Nanobody mutations against a 3-hydroxyacyl-ACP dehydratase

The target is a 3-hydroxyacyl-ACP dehydratase from Bacteroidota: MLLNDLYTIDKIIPRDTGNTILVEIRLNPDHDIFKGHFPGDPVLPGVCIIQILKEIVSRQMRMDLLIDKIISARFLSIIDPGADTVINFDLELESGTKDTHILCNASIYSGTKVFCRYKGTFKLLQK

The starting nanobody, numbered sequentially along its chain, is: DVQLVESGGGLVQAGGSLRVSCAASGRTSSLKTMGWFRQAPGKEREFVAAILLVNGNAYYADSVKGRFTISRDSAKNTVYLQMNSLKPEDTAVYYCAAARKWLFNLRALGKNVDYWGQGTQVTVSS

Here is the predicted structure of the unmutated complex.
């Protein structure tokens, strides 16, 4: 879990539709991951963006989720954790092709700078 | 196409208990959330409780928290509202509601209802 280690949640803004949410996170620019990725040139890995996305949905839905499919993940700009410390996750949930699957559309941005556009499915972890 | 049918309403004395049921029929596999609303005479319909069908996670209005319990029977697509410690102000028509959308918060069910039941009267006498 990256929450309260790599990042913290600053704001959660639910919307009237109920299937959309805006979440503002704050990155920890001193996190050890940035020493390895990359020394002297810290960049948030794309896989961390997807993991943070899953953690947000899992927390808000109170569900244990697995990444099922990544339909599209377009990484449009690099996230520098020092310059881009505060990041918005704008999420929309839809039904997947199976009743236990969640289709998630996401935009990850700061101001007008878009870092990532994501579309994929999560699967409910049965236990 | 989903139909919701409530049952179990009636007359009960204050302090008593009552259990209402909502049976869903038709294309019920599309439903993600079910819940209960109520409407007293001269008042607007208000949220009571909601449940996420897949795992049973529930959310309650403050006015009923601790007294009412929502539950589900996943085998029959039936949702129950157990109402304990009933008060005269709980008197209302109780409506079942269902939604096909995944909701980040269940209190938003009212703006996302796809199907309503016909309602069942609950009357709490003093």
């Amino acid at each position: 879990m990256l929450l309260n280690d790599l990042y913290t949640i600053d704001k959660i803004i639910p919307r009237d539709t109920g299937n959309t949410i805006l979440v503002e996170i704050r990155l920890n620019p001193d996190h050890d991951i940035f020493k390895g990725h990359f020394p002297g040139d810290p960049v948030l890995p794309g896989v961390c963006i997807i993991q943070i996305l899953k953690e947000i949905v899992s927390r808000q839905m109170r569900m244990d989720l697995l990444i099922d499919k990544i339909i599209s993940a377009r990484f449009l700009s690099i996230i520098d954790p020092g310059a881009d410390t505060v990041i918005n996750f704008d999420l929309e949930l839809e039904s997947g092709t199976k009743d236990t699957h969640i289709l998630c559309n996401a935009s990850i941005y700061s101001g007008t700078k878009v870092f990532c556009r994501y579309k994929g499915t999560f699967k409910l972890l049965q236990k | 196409d989903v139909q919701l049918v409530e049952s179990g309403g009636g007359l009960v004395q204050a302090g008593g208990s009552l259990r209402v049921s909502c049976a869903a029929s038709g294309r019920t596999s599309s439903l993600k959330t079910m819940g209960w609303f109520r409407q007293a005479p001269g008042k607007e319909r208000e949220f009571v409780a909601a449940i996420l069908l897949v795992n049973g996670n529930a959310y309650y209005a403050d006015s009923v928290k601790g007294r009412f319990t929502i539950s589900r029977d996943s085998a029959k697509n039936t949702v129950y509202l157990q109402m304990n410690s009933l008060k005269p102000e709980d008197t209302a028509v109780y409506y079942c509601a269902a939604a096909r959308k995944w909701l980040f918060n269940l209190r938003a069910l009212g703006k996302n209802v796809d199907y309503w039941g016909q309602g069942t009267q609950v009357t709490v006498s003093s």

All structures and effects on binding here are computed predictions, not measurements.

Is it true that the nanobody mutation Asn112→Thr would leave binding unaffected? No, predicted binding drops sharply. Asn112, in CDR3, hydrogen-bonds to the backbone of target Thr17. Threonine is shorter and branches near the main chain, so it may be unable to make that bond, though the variant's pose is too uncertain to tell. The starting design remains the parent sequence, on which the next step builds.

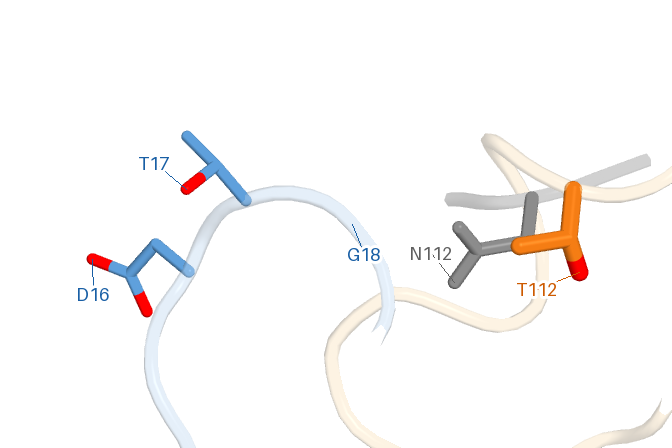
Asn112→Thr near target Asp16, Thr17 and Gly18, with the old side chain gray, the new one orange and target residues blue. Throughout, dashed lines are the polar contacts of just the one model drawn; the text follows the consensus of the predictions, so the two can differ.

Is there any binding benefit from Leu52→Glu? None, it is a large predicted liability. Leu52, in CDR2, rests against target Met63, and the variant cannot be placed reliably. A negative charge is probably a poor partner for that oily side chain. Leucine stays.

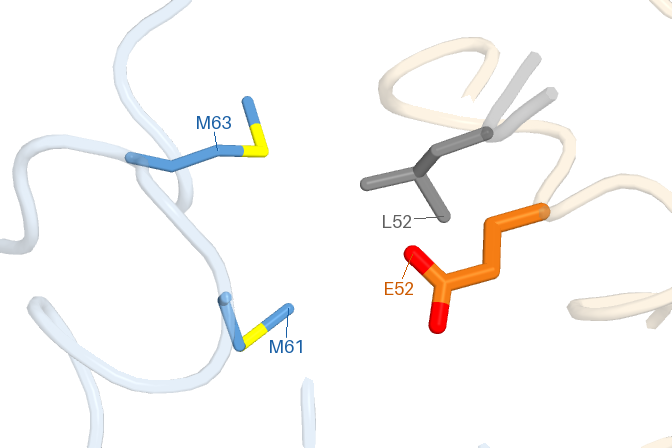
Leu52→Glu beside target Met61 and Met63.

Is the variant with Asn55→Ser and Phe104→Tyr worse at binding than the parent sequence? Yes, it is predicted to be far worse, with no dependable pose, and is discarded. In CDR2, Asn55 hydrogen-bonds to the backbone of target Arg62. In CDR3, Phe104 nestles among target Asn19, Thr20, Ile21, Gln60, Met61, Leu91 and Leu93. Serine may fall short of its partner, or tyrosine's hydroxyl may be unwelcome in a largely hydrophobic pocket; the two effects cannot be separated.

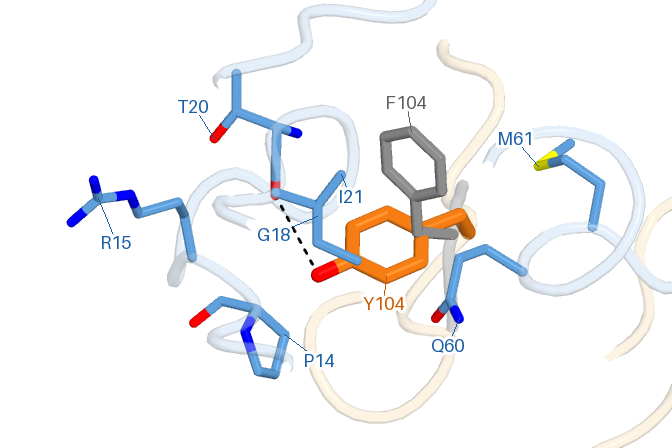
Phe104→Tyr with target residues including Gly18, Thr20, Ile21, Gln60 and Met61.

Is binding preserved in the Thr33→Val variant? Preserved and improved, by prediction, so Val33 joins the parent sequence. Neither side chain at this CDR1 position touches the target steadily. Elsewhere, nanobody Val54 shifts from target Leu124 to Met63, Trp102 gains target Thr100, and Lys101 leaves target Asn19. Exchanging a hydroxyl for a methyl might settle the binding loops, but the contacts do not explain the gain.

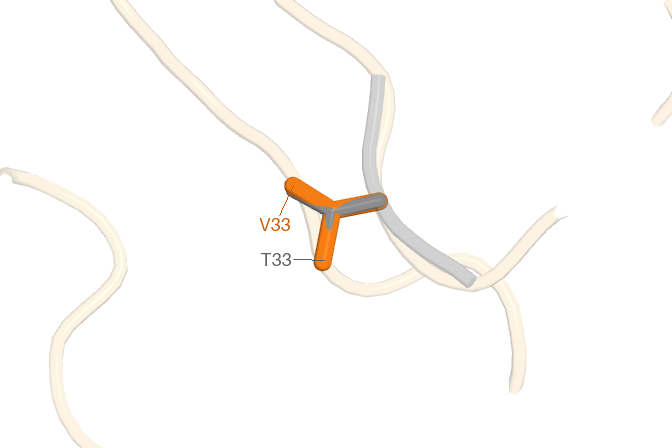
Thr33→Val, with no target residue close enough to be drawn.

Is the effect of Trp102→Ile on affinity positive, negative, or null? Strongly negative in the prediction, so tryptophan stays. This CDR3 residue spans target Met61, Met63, Leu93, Thr100, His101 and Ile102 and hydrogen-bonds to the His101 backbone. Isoleucine retains only Leu93 and Ile102, and the hydrogen bonds from nanobody Ser29 and Asn55 also disappear. Hydrophobicity alone seems insufficient without the broad ring and its NH donor.

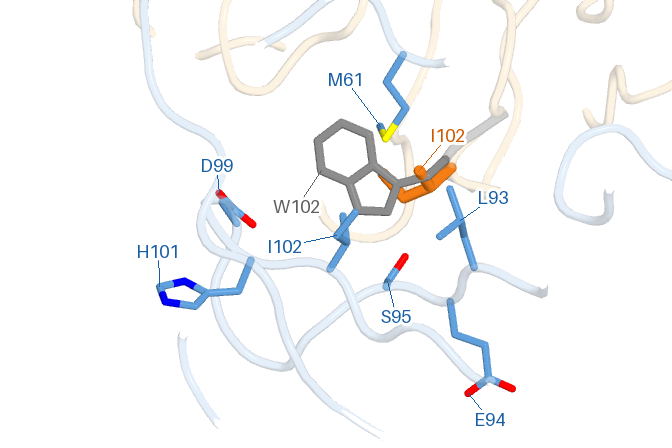
Trp102→Ile among target residues including Met61, Leu93, His101 and Ile102.

Would Asn57→Lys together with Asn105→His leave binding unaffected? No, predicted binding rises, and both enter the parent sequence. In CDR2, Lys57 still lies against target Arg62 but lacks asparagine's hydrogen bond to the target Met61 backbone. In CDR3, Asn105 only grazes target Gly18, whereas histidine contacts Pro14 and Gly18 and hydrogen-bonds to the Arg15 backbone. The ring's added contact is a plausible cause, although neither mutation is tested alone.

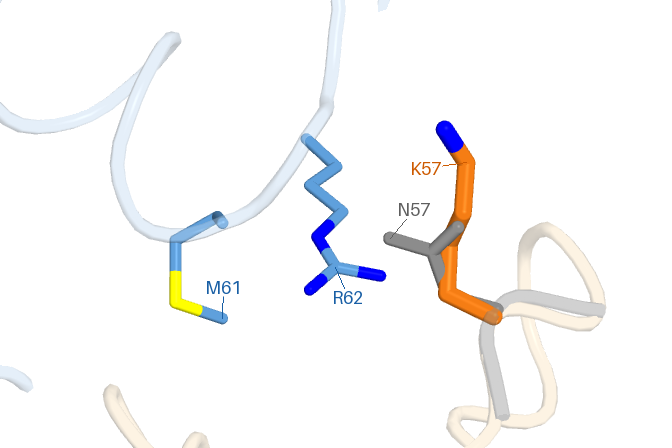
Asn57→Lys beside target Met61 and Arg62.

Does Val54→Leu bring any binding benefit? None, it is a predicted liability, and valine stays. Both side chains at this CDR2 position touch target Met63 and Leu124, and nanobody Asn55 even gains contact with Met63. The contacts offer no clear reason for the loss; perhaps the loop prefers a residue that branches close to the backbone.

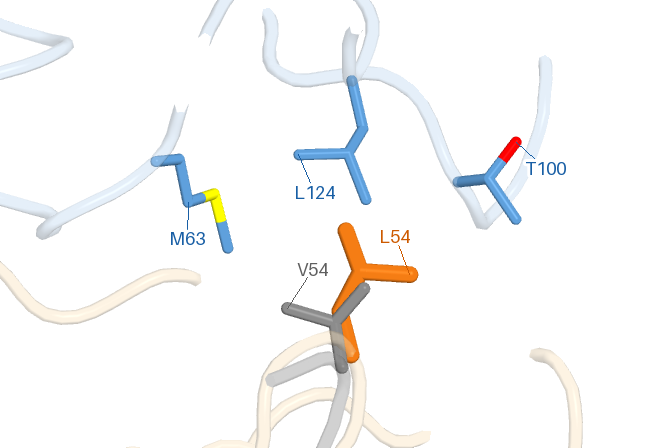
Val54→Leu near target Met63, Thr100 and Leu124.

Is the Trp102→Tyr variant a worse binder than the parent sequence? Yes, far worse as modelled, and it is set aside. Tyrosine keeps target Met61, Met63 and Ile102 but loses Leu93 and Thr100, and hydrogen-bonds to the backbone of Asp99 instead of His101. Nanobody Ser29 and Asn55 again lose their hydrogen bonds. Together with the isoleucine result, this suggests that the site needs the size and shape of tryptophan's fused rings.

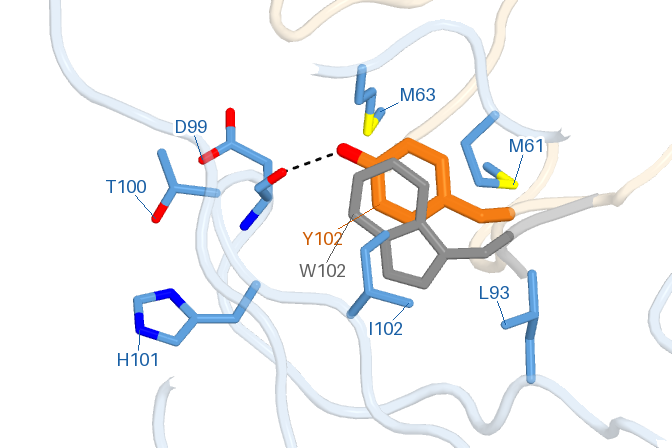
Trp102→Tyr among target residues including Met61, Met63, Leu93, Asp99 and His101.

Is binding preserved with Asn112→Arg? No, it is predicted to be greatly reduced, and the model finds no trustworthy placement. Arginine can donate hydrogen bonds, but it is much longer than asparagine and charged. Since threonine also fares badly, a small amide seems to be what fits against the target backbone at Thr17. Asn112 is retained.

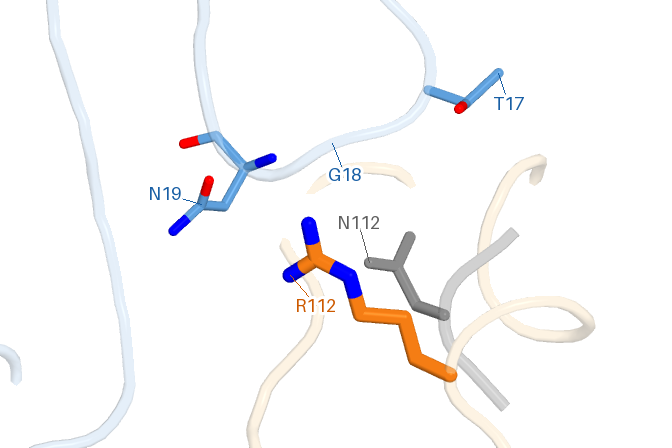
Asn112→Arg beside target Thr17, Gly18 and Asn19.

Is the effect of Leu103→Ile on affinity positive, negative, or null? The computed effect is strongly negative, so leucine stays. Leu103 lies against target Gly18 and Asn19, while the variant's position is unresolved. The two side chains are isomers, which points to shape: branching nearer the backbone may distort CDR3 between Trp102 and Phe104.

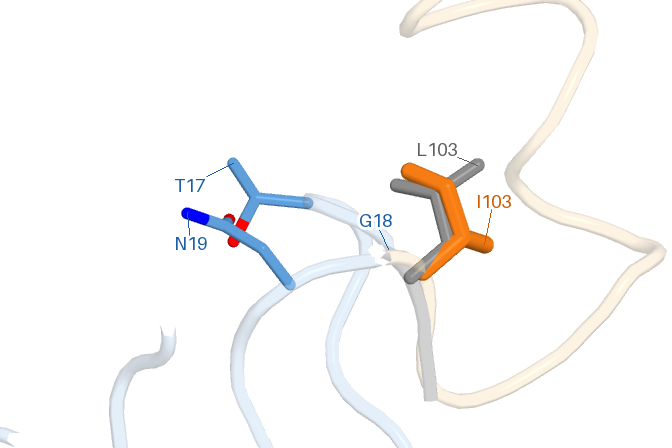
Leu103→Ile beside target Thr17, Gly18 and Asn19.

Is it true that Leu52→Arg with Val113→Ala would leave binding unaffected? No, binding is expected to rise, and both are carried forward. Arg52 keeps leucine's contact with target Met63, adds Met61 and hydrogen-bonds to the Met61 backbone. Its long stem can lie along methionines while its tip donates to a carbonyl, which glutamate cannot do. Position 113 in CDR3 makes no steady target contact either way, yet an indirect contribution remains possible. Nanobody Ala58 and Asn112 gain hydrogen bonds to target Arg62 and Gly18, respectively, while nanobody Ser29 and Arg100 lose theirs.

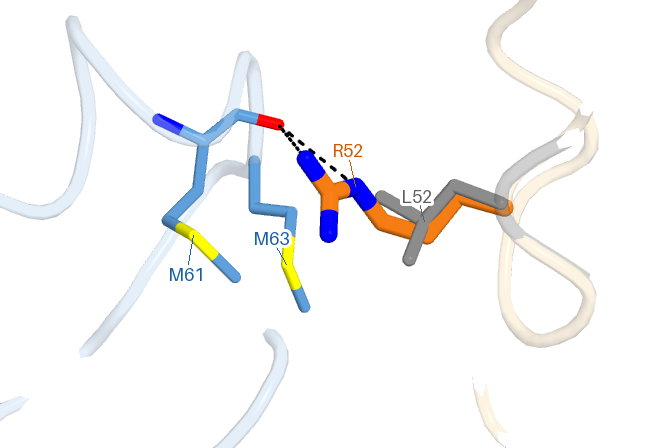
Leu52→Arg beside target Met61 and Met63.

Is there any binding benefit from Val54→Ile? No benefit and no real harm are predicted, so the parent sequence keeps valine. Valine now touches target Thr100 and Leu124, and isoleucine only Leu124. Isoleucine shares valine's early branch, which may be why it is tolerated where leucine, in an earlier parent sequence, is not.

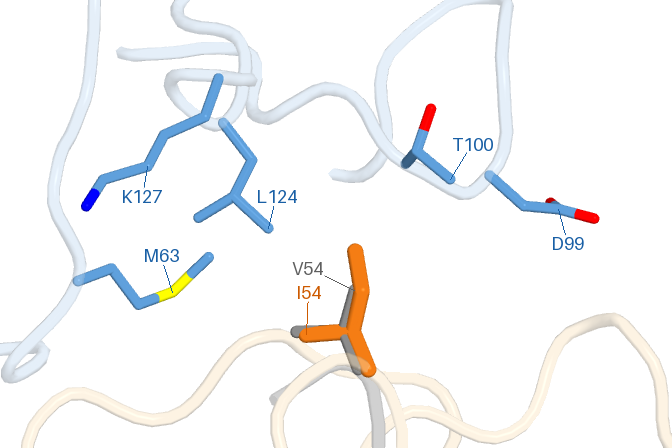
Val54→Ile near target residues including Met63, Thr100 and Leu124.

Does the Phe104→Leu variant bind worse than the parent sequence? Yes, far worse by prediction, so phenylalanine stays. Leucine occupies much the same pocket but loses target Met61, and its backbone hydrogen-bonds to target Asn19 and Gln60 instead of Gly18. Nanobody Leu103 and Asn112 also let go of Gly18, and Trp102 of target Leu93. The smaller side chain apparently unseats the loop, and a new salt bridge from nanobody Lys32 to target Asp99 does not compensate.

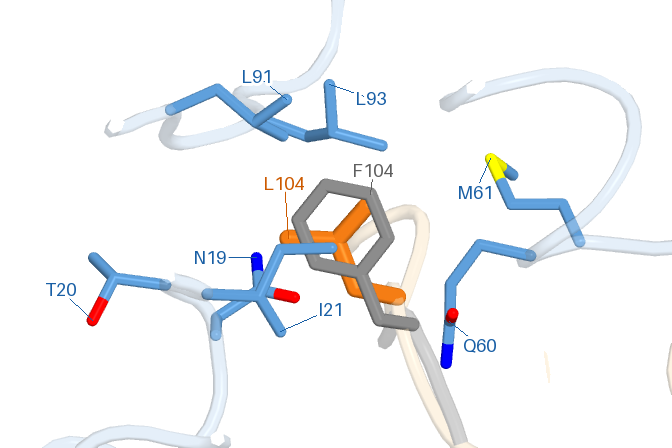
Phe104→Leu among target Asn19, Thr20, Ile21, Gln60, Met61, Leu91 and Leu93.

Is binding preserved when Arg52→Tyr is combined with Val54→Ile? No, predicted binding is reduced, and neither is kept. Tyr52 still touches target Met61 and Met63 but lacks the hydrogen bond to the Met61 backbone, and nanobody Phe104 loses contact with that methionine. Ile54 meets target Thr100 and Leu124 just as valine does. Because Val54→Ile alone is about neutral, replacing the arginine is the likelier cause.

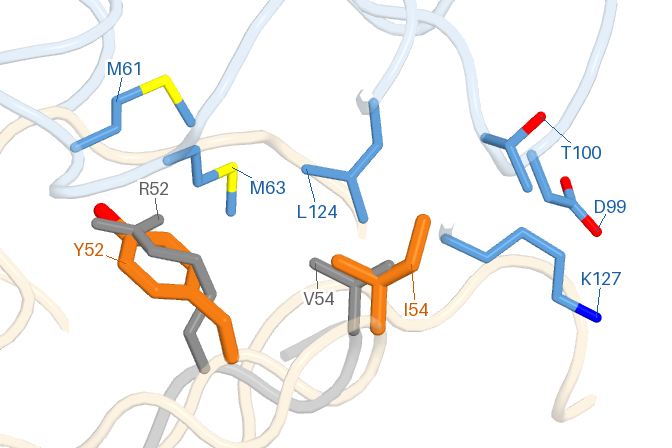
Arg52→Tyr and Val54→Ile near target residues including Met61, Met63, Thr100 and Leu124.

Is the effect of Lys32→Tyr on affinity positive, negative, or null? Strongly negative as computed, so lysine stays. Lys32, in CDR1, only brushes target Ser95. Tyrosine contacts target Ser95, Asp99 and Ile102 and hydrogen-bonds to the backbones of Gly96 and His101. However, the nanobody shifts, and its Arg52 loses hold of target Met61 and Met63. The new local contacts seem to come at the expense of the overall fit.

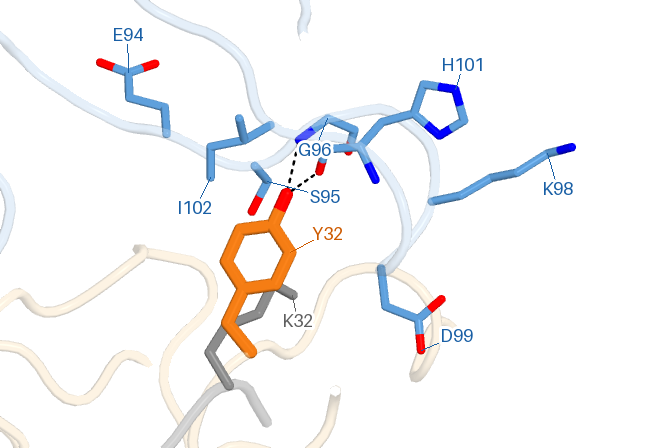
Lys32→Tyr near target residues including Ser95, Gly96, Asp99, His101 and Ile102.

Would Lys57→Val leave binding unaffected? No, modelled binding rises, and Val57 joins the parent sequence. Lysine by now makes only glancing contact with target Arg62, whereas valine sits against it, plausibly helped by removing one positive charge from beside another. Nanobody Lys32 gains a hydrogen bond to target Ser95, and Trp102 moves its hydrogen bond from the backbone of target His101 to that of Glu94.

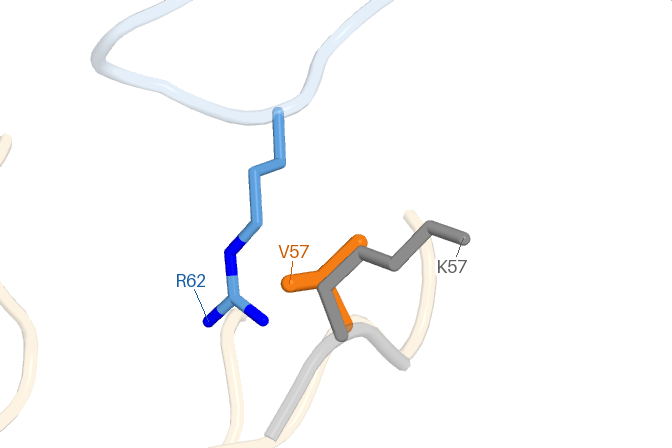
Lys57→Val beside target Arg62.

Is there any binding benefit from Arg52→Leu with His105→Asn? None, the pair is a large predicted liability and is dropped. Both restore starting residues. Leu52 only skims target Met61 and Met63, without arginine's backbone hydrogen bond, while position 105 trades a faint touch on target Pro14 for one on Gly18. Nanobody Lys32 loses its bond to target Ser95, and Trp102 returns from target Glu94 to His101. The contacts point more toward the loss of arginine, but this step does not isolate it.

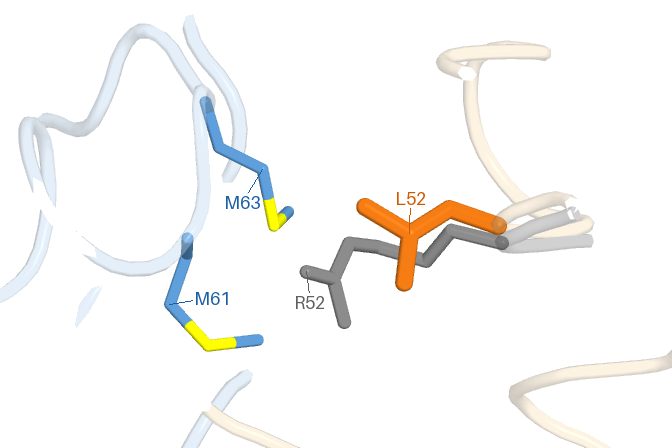
Arg52→Leu beside target Met61 and Met63.

The best design overall carries Thr33→Val, Leu52→Arg, Asn57→Val, Asn105→His and Val113→Ala. It has a confidently modelled interface and is predicted to bind far better than the start: DVQLVESGGGLVQAGGSLRVSCAASGRTSSLKVMGWFRQAPGKEREFVAAIRLVNGVAYYADSVKGRFTISRDSAKNTVYLQMNSLKPEDTAVYYCAAARKWLFHLRALGKNADYWGQGTQVTVSS

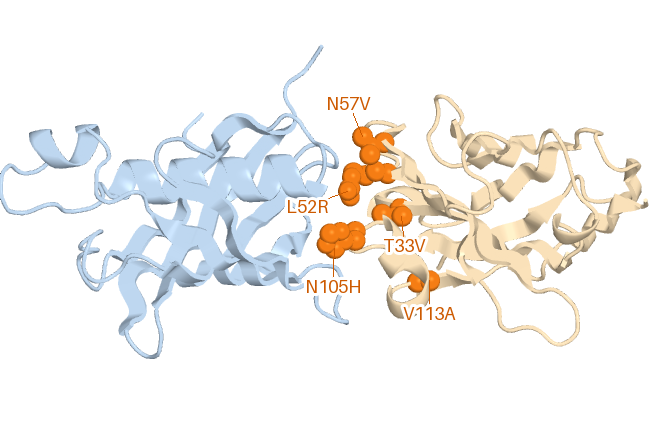
The final complex, with the target pale blue, the nanobody pale orange and side chains that differ from the start as orange spheres.

The predictions favor a binder anchored by CDR3. Tryptophan at nanobody position 102 covers target Met61, Met63, Leu93 and Ile102 and donates a backbone hydrogen bond, while phenylalanine at 104 fills the pocket bounded by target Ile21, Met61, Leu91 and Leu93. Nanobody Leu103 and Asn112 fit the target loop around Gly18, and Lys111 forms a salt bridge with target Asp16.

In CDR2, they favor arginine at 52, pairing nonpolar contact with a hydrogen bond to the target Met61 backbone, valine or isoleucine at 54, and a small, uncharged valine at 57 against target Arg62. Nanobody Val33 helps without steady target contact, while the separate contributions of His105 and Ala113 remain unknown.

The predictions argue against smaller side chains at nanobody positions 102 and 104, isoleucine at 103, threonine or arginine at 112, glutamate at 52 and leucine at 54. They also disfavor tyrosine at 32, whose extra contacts come with a shift away from the target's methionines.